Nanobody mutations against a YlxR domain-containing protein

The target is a YlxR domain-containing protein from Nocardiopsaceae: MRQRARLDASGRLSPVRTCVGCRSRAAQSDLVRLVVEDGVVTPDPTRRMPGRGAYLHSDPQCWESAERRKVWSRVFPVPAGGLDTSRVAARVAAASHVGVGQASR

The starting binder is a nanobody (VHH): EVQLVESGGGLVQPGGSLRLSCAASGFTFSSHWMSWVRQAPGKGLEWVATILTKGSFTDYVDSVKGRFTISRDNAKKSLYLQMNSLRAEDTAVYYCAKHPGGRGGEYSRGQGTLVTVSS

Predicted starting complex, target first:
Amino acid sequence: MRQRARLDASGRLSPVRTCVGCRSRAAQSDLVRLVVEDGVVTPDPTRRMPGRGAYLHSDPQCWESAERRKVWSRVFPVPAGGLDTSRVAARVAAASHVGVGQASR
Amino acid sequence: EVQLVESGGGLVQPGGSLRLSCAASGFTFSSHWMSWVRQAPGKGLEWVATILTKGSFTDYVDSVKGRFTISRDNAKKSLYLQMNSLRAEDTAVYYCAKHPGGRGGEYSRGQGTLVTVSS
């Protein structure tokens, strides 16, 4: 039975979405919404930008999986020059800084 | 077992350069984001730089932008940090860090290599 809402990492109730990277269902608030602007896949943290949205964990492996599996062309219209995903990489990298500062031997 | 072995540290005068290396084993190196972190005497770990699996994107803490360059060689399972225009504030033990393979995994680092920037 599918959940329409789920507790997020902070314990708040949120709609369920599917991460395009790992394909797991998660609370919407645990994911970043992505839209396309002029051939650029653009993070939409306030979720107010117009257009078709896709959702991704701010996790390196989810971003890498989406890149490897060429997910962007399946979920977004693709212009002749292709899609630029560098802004998504930047956001995922920024989200990881705290975790890397806690790395253990 | 994950192993990360840093090398290339040493004593250098302000304005000098060093190149750090990290030899990785025990995991699929080409599948993981990698970072450099550092720990100055008496301080906590500070993130320095991150590089994606193919080197197509790099990111740096503001204090080292324009001076440090992170790079990787997936065939040699090696991570590098070119440090130019070194300052006394860069004195620290530098660690090579592996990002986890998935959510909830742990970040790992090696034993580190000491960089001392002093007149």

The site combines helical target residues, including P60, Q61, W63, E64 and several from S86 to H97, with loop residues at D59 and from V100 to R105. At the start, the binder's CDR1 and CDR2 loops meet the helices, while CDR3 and framework residues meet the target's C-terminal tail. Numbering is sequential along each chain, with no antibody scheme applied.

Every structure here, and every gain, loss or tie, is a computed estimate rather than a measurement. Each trial mutates the reference, meaning the best design so far, and is compared with it.

What does H99T, in the binder's CDR3, do in trial 1? Predicted binding is essentially unchanged, so the start remains the reference. Histidine only grazes target P60, S96 and V100, and threonine grazes S96 alone. The pose shifts and binder Y107 loses some of its hold on the tail, at no evident cost. Histidine itself seems to contribute little here.

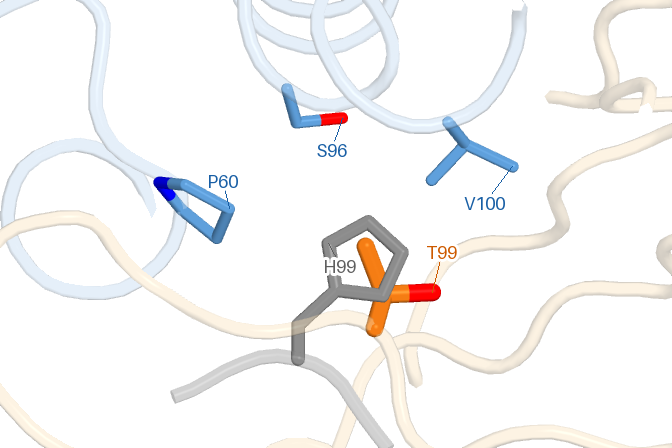
H99T beside target P60, S96 and V100, with the old side chain gray, the new one orange and the target's residues blue. Dashes in these pictures mark polar contacts in a single prediction; the discussion ignores those that don't recur across predictions.

How does A97F, at the base of CDR3, fare in trial 2? It ranks far worse. Alanine lies just within reach of target V100 and A103, and with phenylalanine the complex cannot be modelled reliably. An aromatic ring may be too large for a space that holds a methyl group, though no new contacts are available to confirm this.

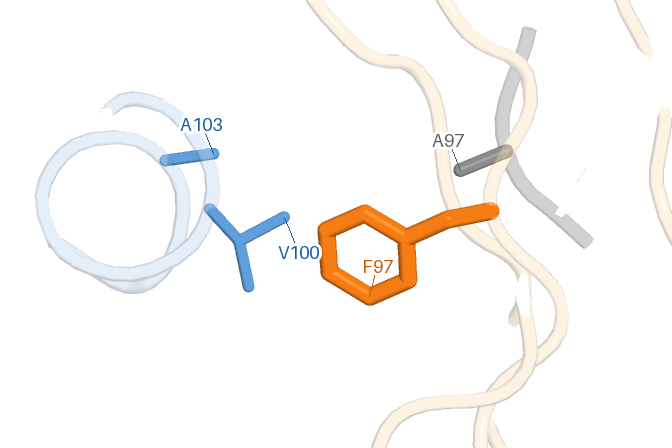
A97F with target V100 and A103.

Trial 3 makes W33L in CDR1. What follows? Predicted binding is greatly reduced. Tryptophan rests against target P60, E64, V92 and A93 and hydrogen-bonds to E64, whereas the leucine variant has no dependable placement. Leucine is also hydrophobic, but it lacks the broad ring and its NH donor, so greasiness alone is probably insufficient.

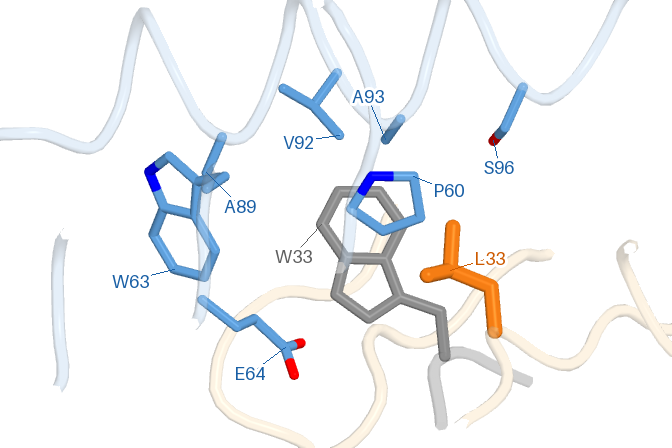
W33L among target residues including P60, E64, V92 and A93.

What is the effect of F57Y, in CDR2, in trial 4? The design ranks worse. Phenylalanine lies against target A89 and A90, and the pose with tyrosine is uncertain. These alanine side chains offer no partner for a hydroxyl, so one plausible cost is bringing a polar group onto a nonpolar patch.

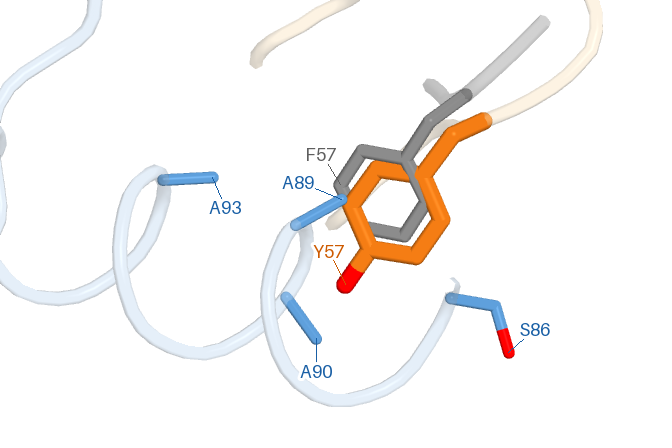
F57Y near target S86, A89, A90 and A93.

Where does H99S in CDR3 rank in trial 5? Far worse than the reference. The light contacts of histidine with target P60, S96 and V100 give way to a complex too uncertain to interpret. Threonine is tolerated here and differs from serine by a methyl group, which suggests that even a little nonpolar bulk matters.

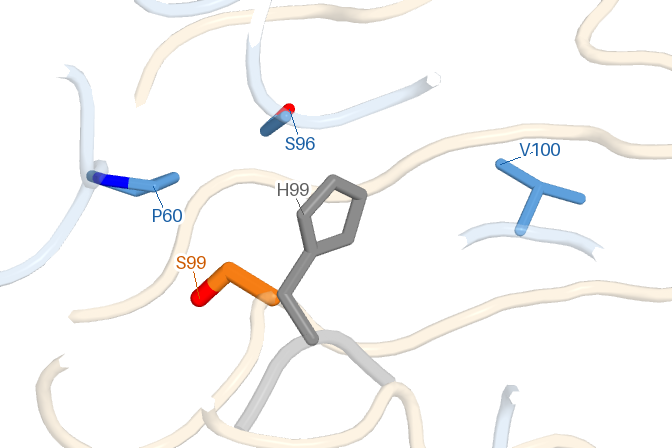
H99S with target P60, S96 and V100.

What happens with H99L at the same position in trial 6? Predicted binding is greatly improved, and this design becomes the reference. Where histidine only brushes the surface, leucine settles against target A93, S96 and H97. The pose shifts: binder S35 gains a hydrogen bond to target H97 and binder W33 reaches target A89, while binder F57 and Y107 give up some packing. Leucine's nonpolar side chain probably fits this helix better than a polar ring or the shorter threonine and serine.

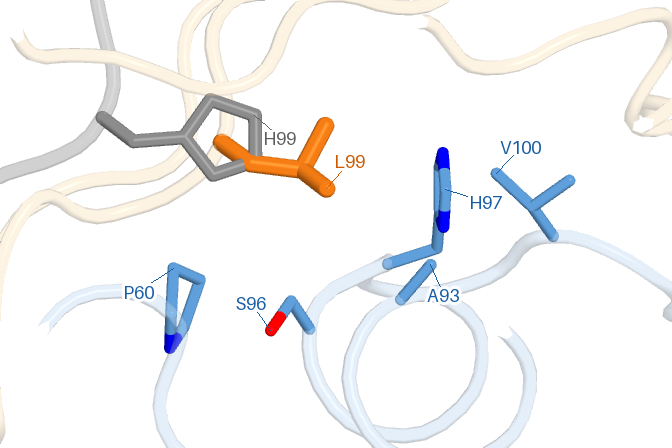
H99L with target P60, A93, S96, H97 and V100.

With leucine carried forward, how does G102D in CDR3 compare in trial 7? It ranks far worse. Aspartate, like glycine, makes only glancing contact with target D59 and Q61. Meanwhile binder L99 leaves target A93, binder P100 leaves target S96, and binder G101 loses its backbone hydrogen bond to target Q61. Repulsion from target D59 is a likely cause, perhaps compounded by a less flexible loop.

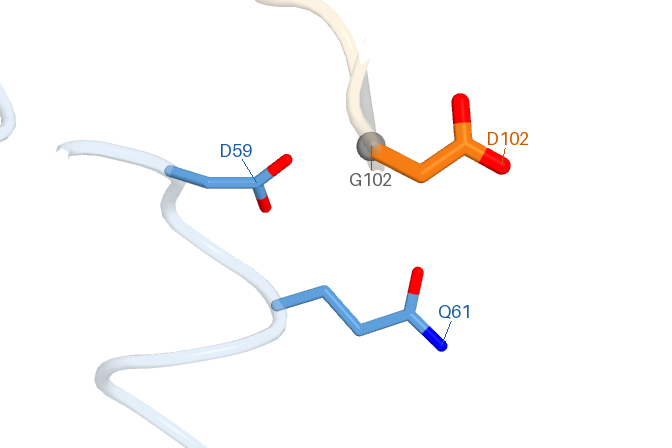
G102D beside target D59 and Q61.

Trial 8 introduces L52T in CDR2. How does predicted binding respond? It is improved, and the mutation joins the reference. Both side chains lean on target W63, so the differences lie elsewhere. Binder T53 gains a backbone hydrogen bond to target E64, and the bond from binder G101 to target Q61 becomes backbone to backbone, although binder L99 and P100 lose some packing. The smaller threonine may let its loop sit more comfortably by E64.

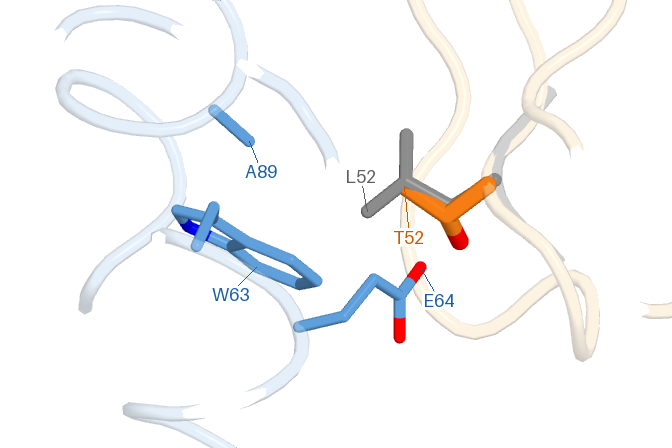
L52T with target W63, E64 and A89.

What comes of G102I in CDR3 in trial 9? Predicted binding is reduced. Isoleucine touches more than glycine does, pressing on target D59, Q61 and C62 and making a backbone hydrogen bond to D59. However, binder G101 loses its bond to target Q61, and binder R103 loses its bond and packing with target H57. The bulky side chain appears to gain its contacts at its neighbours' expense.

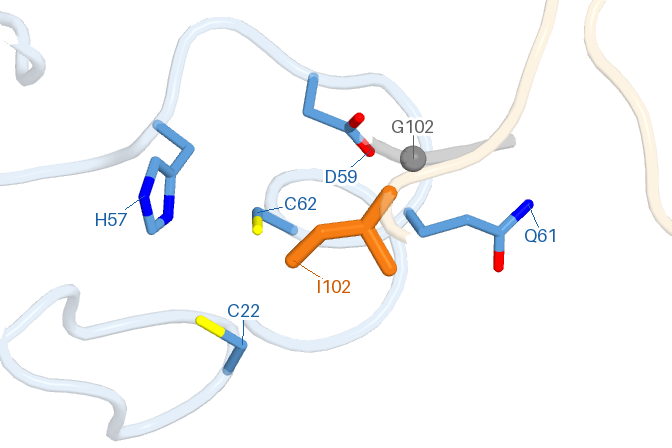
G102I among target C22, H57, D59, Q61 and C62.

How do T52N and T53V in CDR2, together with G101Q in CDR3, fare in trial 10? The combination ranks better, and all three enter the reference. Binder N52 trades packing on target W63 for a hydrogen bond to target E64. Binder V53 keeps the backbone bond and packing with E64 but lacks the bond made by threonine's hydroxyl. Binder Q101 lies against target P60 and Q61 in place of glycine's backbone bond to Q61.

Nearby, binder P100 regains target S96 and binder G102 makes a backbone hydrogen bond to target D59, while binder R103 loses target H57 and its salt bridge with target D59. The rearranged bonding at E64 and the added glutamine surface could both help, but no mutation can be credited alone.

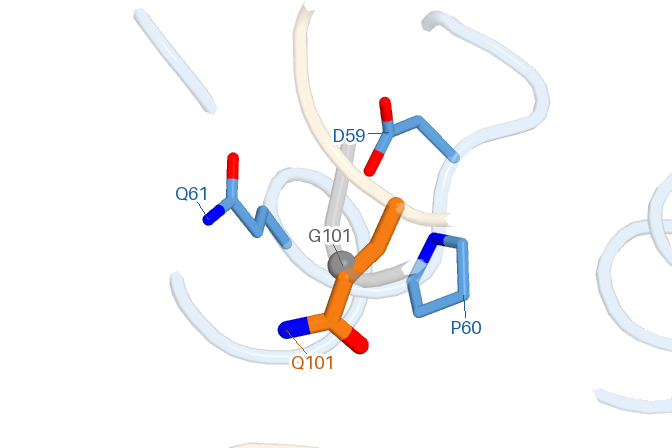
G101Q with target D59, P60 and Q61.

What does D59I, in the binder's own CDR2, do in trial 11? The variant ranks worse. The aspartate forms a salt bridge with target R105, whereas isoleucine contacts target A90, and binder D62 also loses touch with R105. A small hydrophobic contact seems a poor exchange for a charge pair holding the end of the tail.

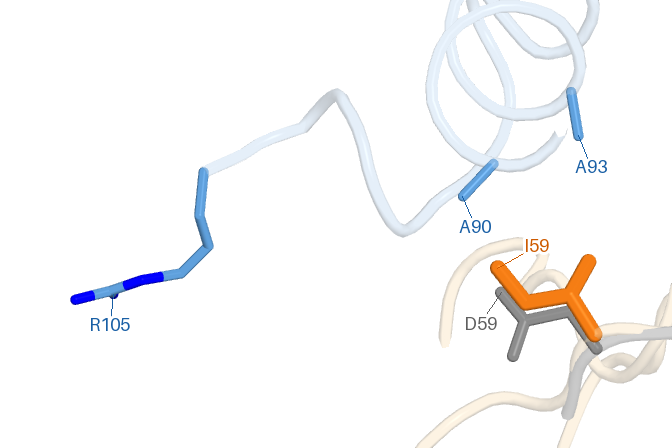
Binder D59I with target A90, A93 and R105.

Trial 12 combines S35Y in CDR1 with L99K and Y107L in CDR3. What is the result? Predicted binding is reduced. In a shifted pose, binder Y35 still contacts target H97, but it hydrogen-bonds to target S96 instead and rests against it. Binder K99 retains S96 but loses H97, and binder L107 meets target V100 as tyrosine does. A looser hold on H97, or a charge in leucine's place, may be responsible, but the effects cannot be separated.

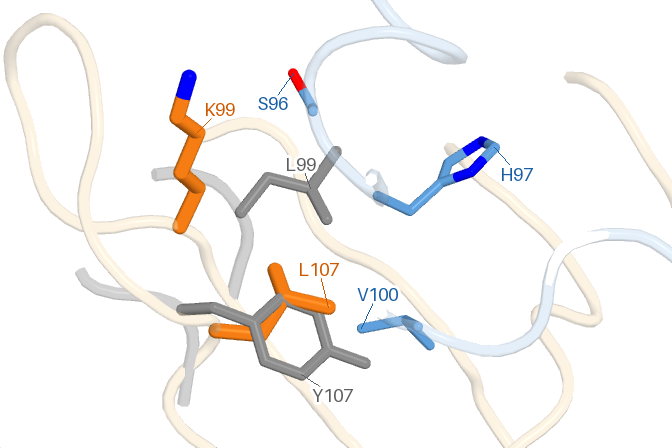
Y107L and L99K with target S96, H97 and V100.

How does G102S in CDR3 compare in trial 13? It ranks about the same, and the reference keeps glycine. Serine rests against target D59 in place of glycine's backbone hydrogen bond. Other contacts are reshuffled: binder Q101, for example, gains a backbone bond with target Q61 but loses target P60. Set beside aspartate and isoleucine, this suggests that the position accepts a small, uncharged residue.

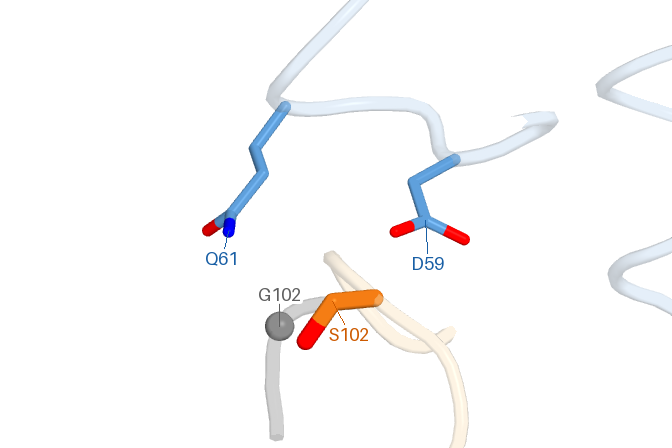
G102S beside target D59 and Q61.

What happens in trial 14, with W33V in CDR1 and Q101H and G102R in CDR3? Predicted binding is sharply reduced. In the reference, binder W33 spans target P60, W63, E64, A89, V92 and A93, and the two CDR3 residues engage target D59 to Q61. The variant yields no trustworthy pose. Losing tryptophan is a reasonable suspect given W33L, although the other mutations may contribute.

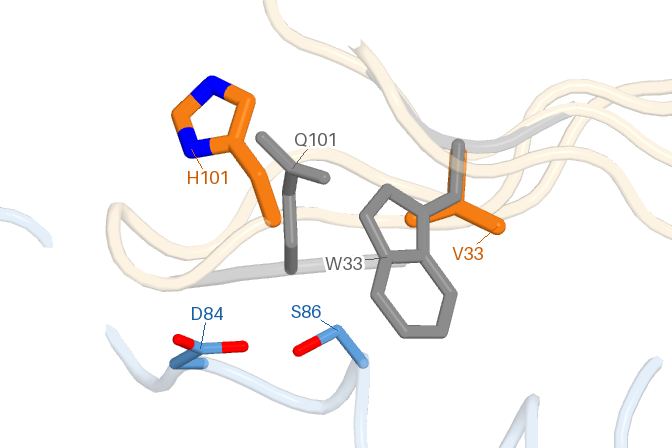
W33V and Q101H with target D84 and S86, the old binder laid onto the new pose.

Where does trial 15 rank, with F57A in CDR2 and L99H and P100S in CDR3? It ranks far worse. The reference sets binder F57 against target S86, A89 and A90, binder L99 against target S96 and H97, and binder P100 against S96. The variant's contacts cannot be assigned with confidence. Each mutation removes nonpolar surface and losing proline may loosen the loop, but their shares are unknown.

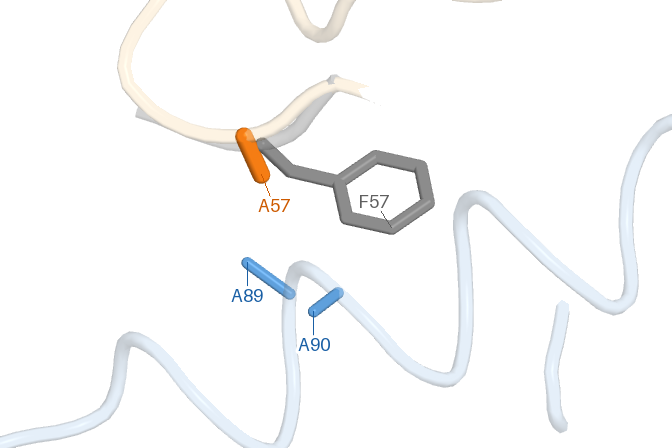
F57A with target A89 and A90, the old binder laid onto the new pose.

What does L99H do alone in trial 16? Predicted binding is greatly reduced. Leucine's close fit with target S96 and H97 is replaced by faint contact with target P60 and S96. The pose shifts, breaking the hydrogen bonds from binder S35 to target H97 and from binder W47 to target G101, and new contacts by binder F57 and R103 evidently do not compensate. As in trial 6, leucine appears to help position the wider interface.

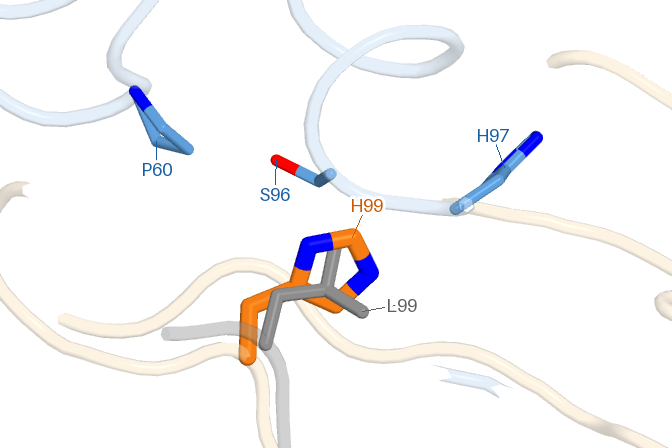
L99H with target P60, S96 and H97.

The best design overall comes from trial 10. It carries L52N, T53V, H99L and G101Q relative to the start, ranks far better than the start, and has a confidently predicted interface.

Its sequence is: EVQLVESGGGLVQPGGSLRLSCAASGFTFSSHWMSWVRQAPGKGLEWVATINVKGSFTDYVDSVKGRFTISRDNAKKSLYLQMNSLRAEDTAVYYCAKLPQGRGGEYSRGQGTLVTVSS

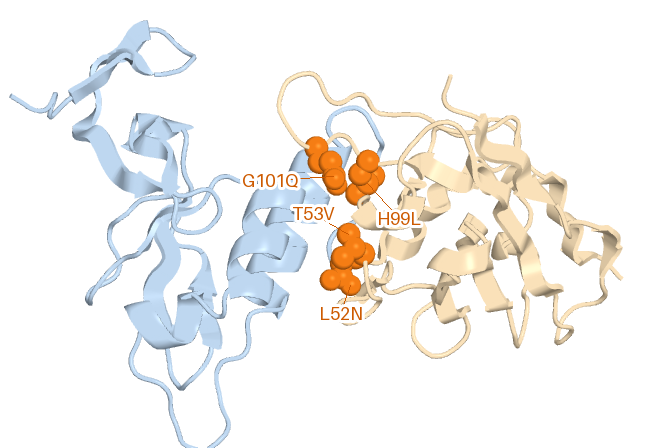
The whole final complex, with the target pale blue, the binder pale orange and the side chains that differ from the start as orange spheres.

Against this target, the predictions favor a binder with well-fitted nonpolar side chains on the helices: tryptophan at 33 reaching from target P60 and E64 across to A93, phenylalanine at 57 on target A89 and A90, and leucine at 99 on target S96 and H97. Around them they favor polar partners, with binder S35 bonded to target H97 and binder D59 paired with target R105. Binder N52 and V53 at target E64, and binder Q101 at target P60 and Q61, are supported as a group. In the model, binder L45, W47 and Y107 also hold the tail.

The predictions disfavor shrinking binder residue 33, adding a hydroxyl at 57, replacing the acid at 59 with a hydrophobic residue, placing a large ring at 97, or using a polar residue in place of leucine at 99. At binder position 102, beside target D59, they favor glycine or serine over an acidic or bulky side chain.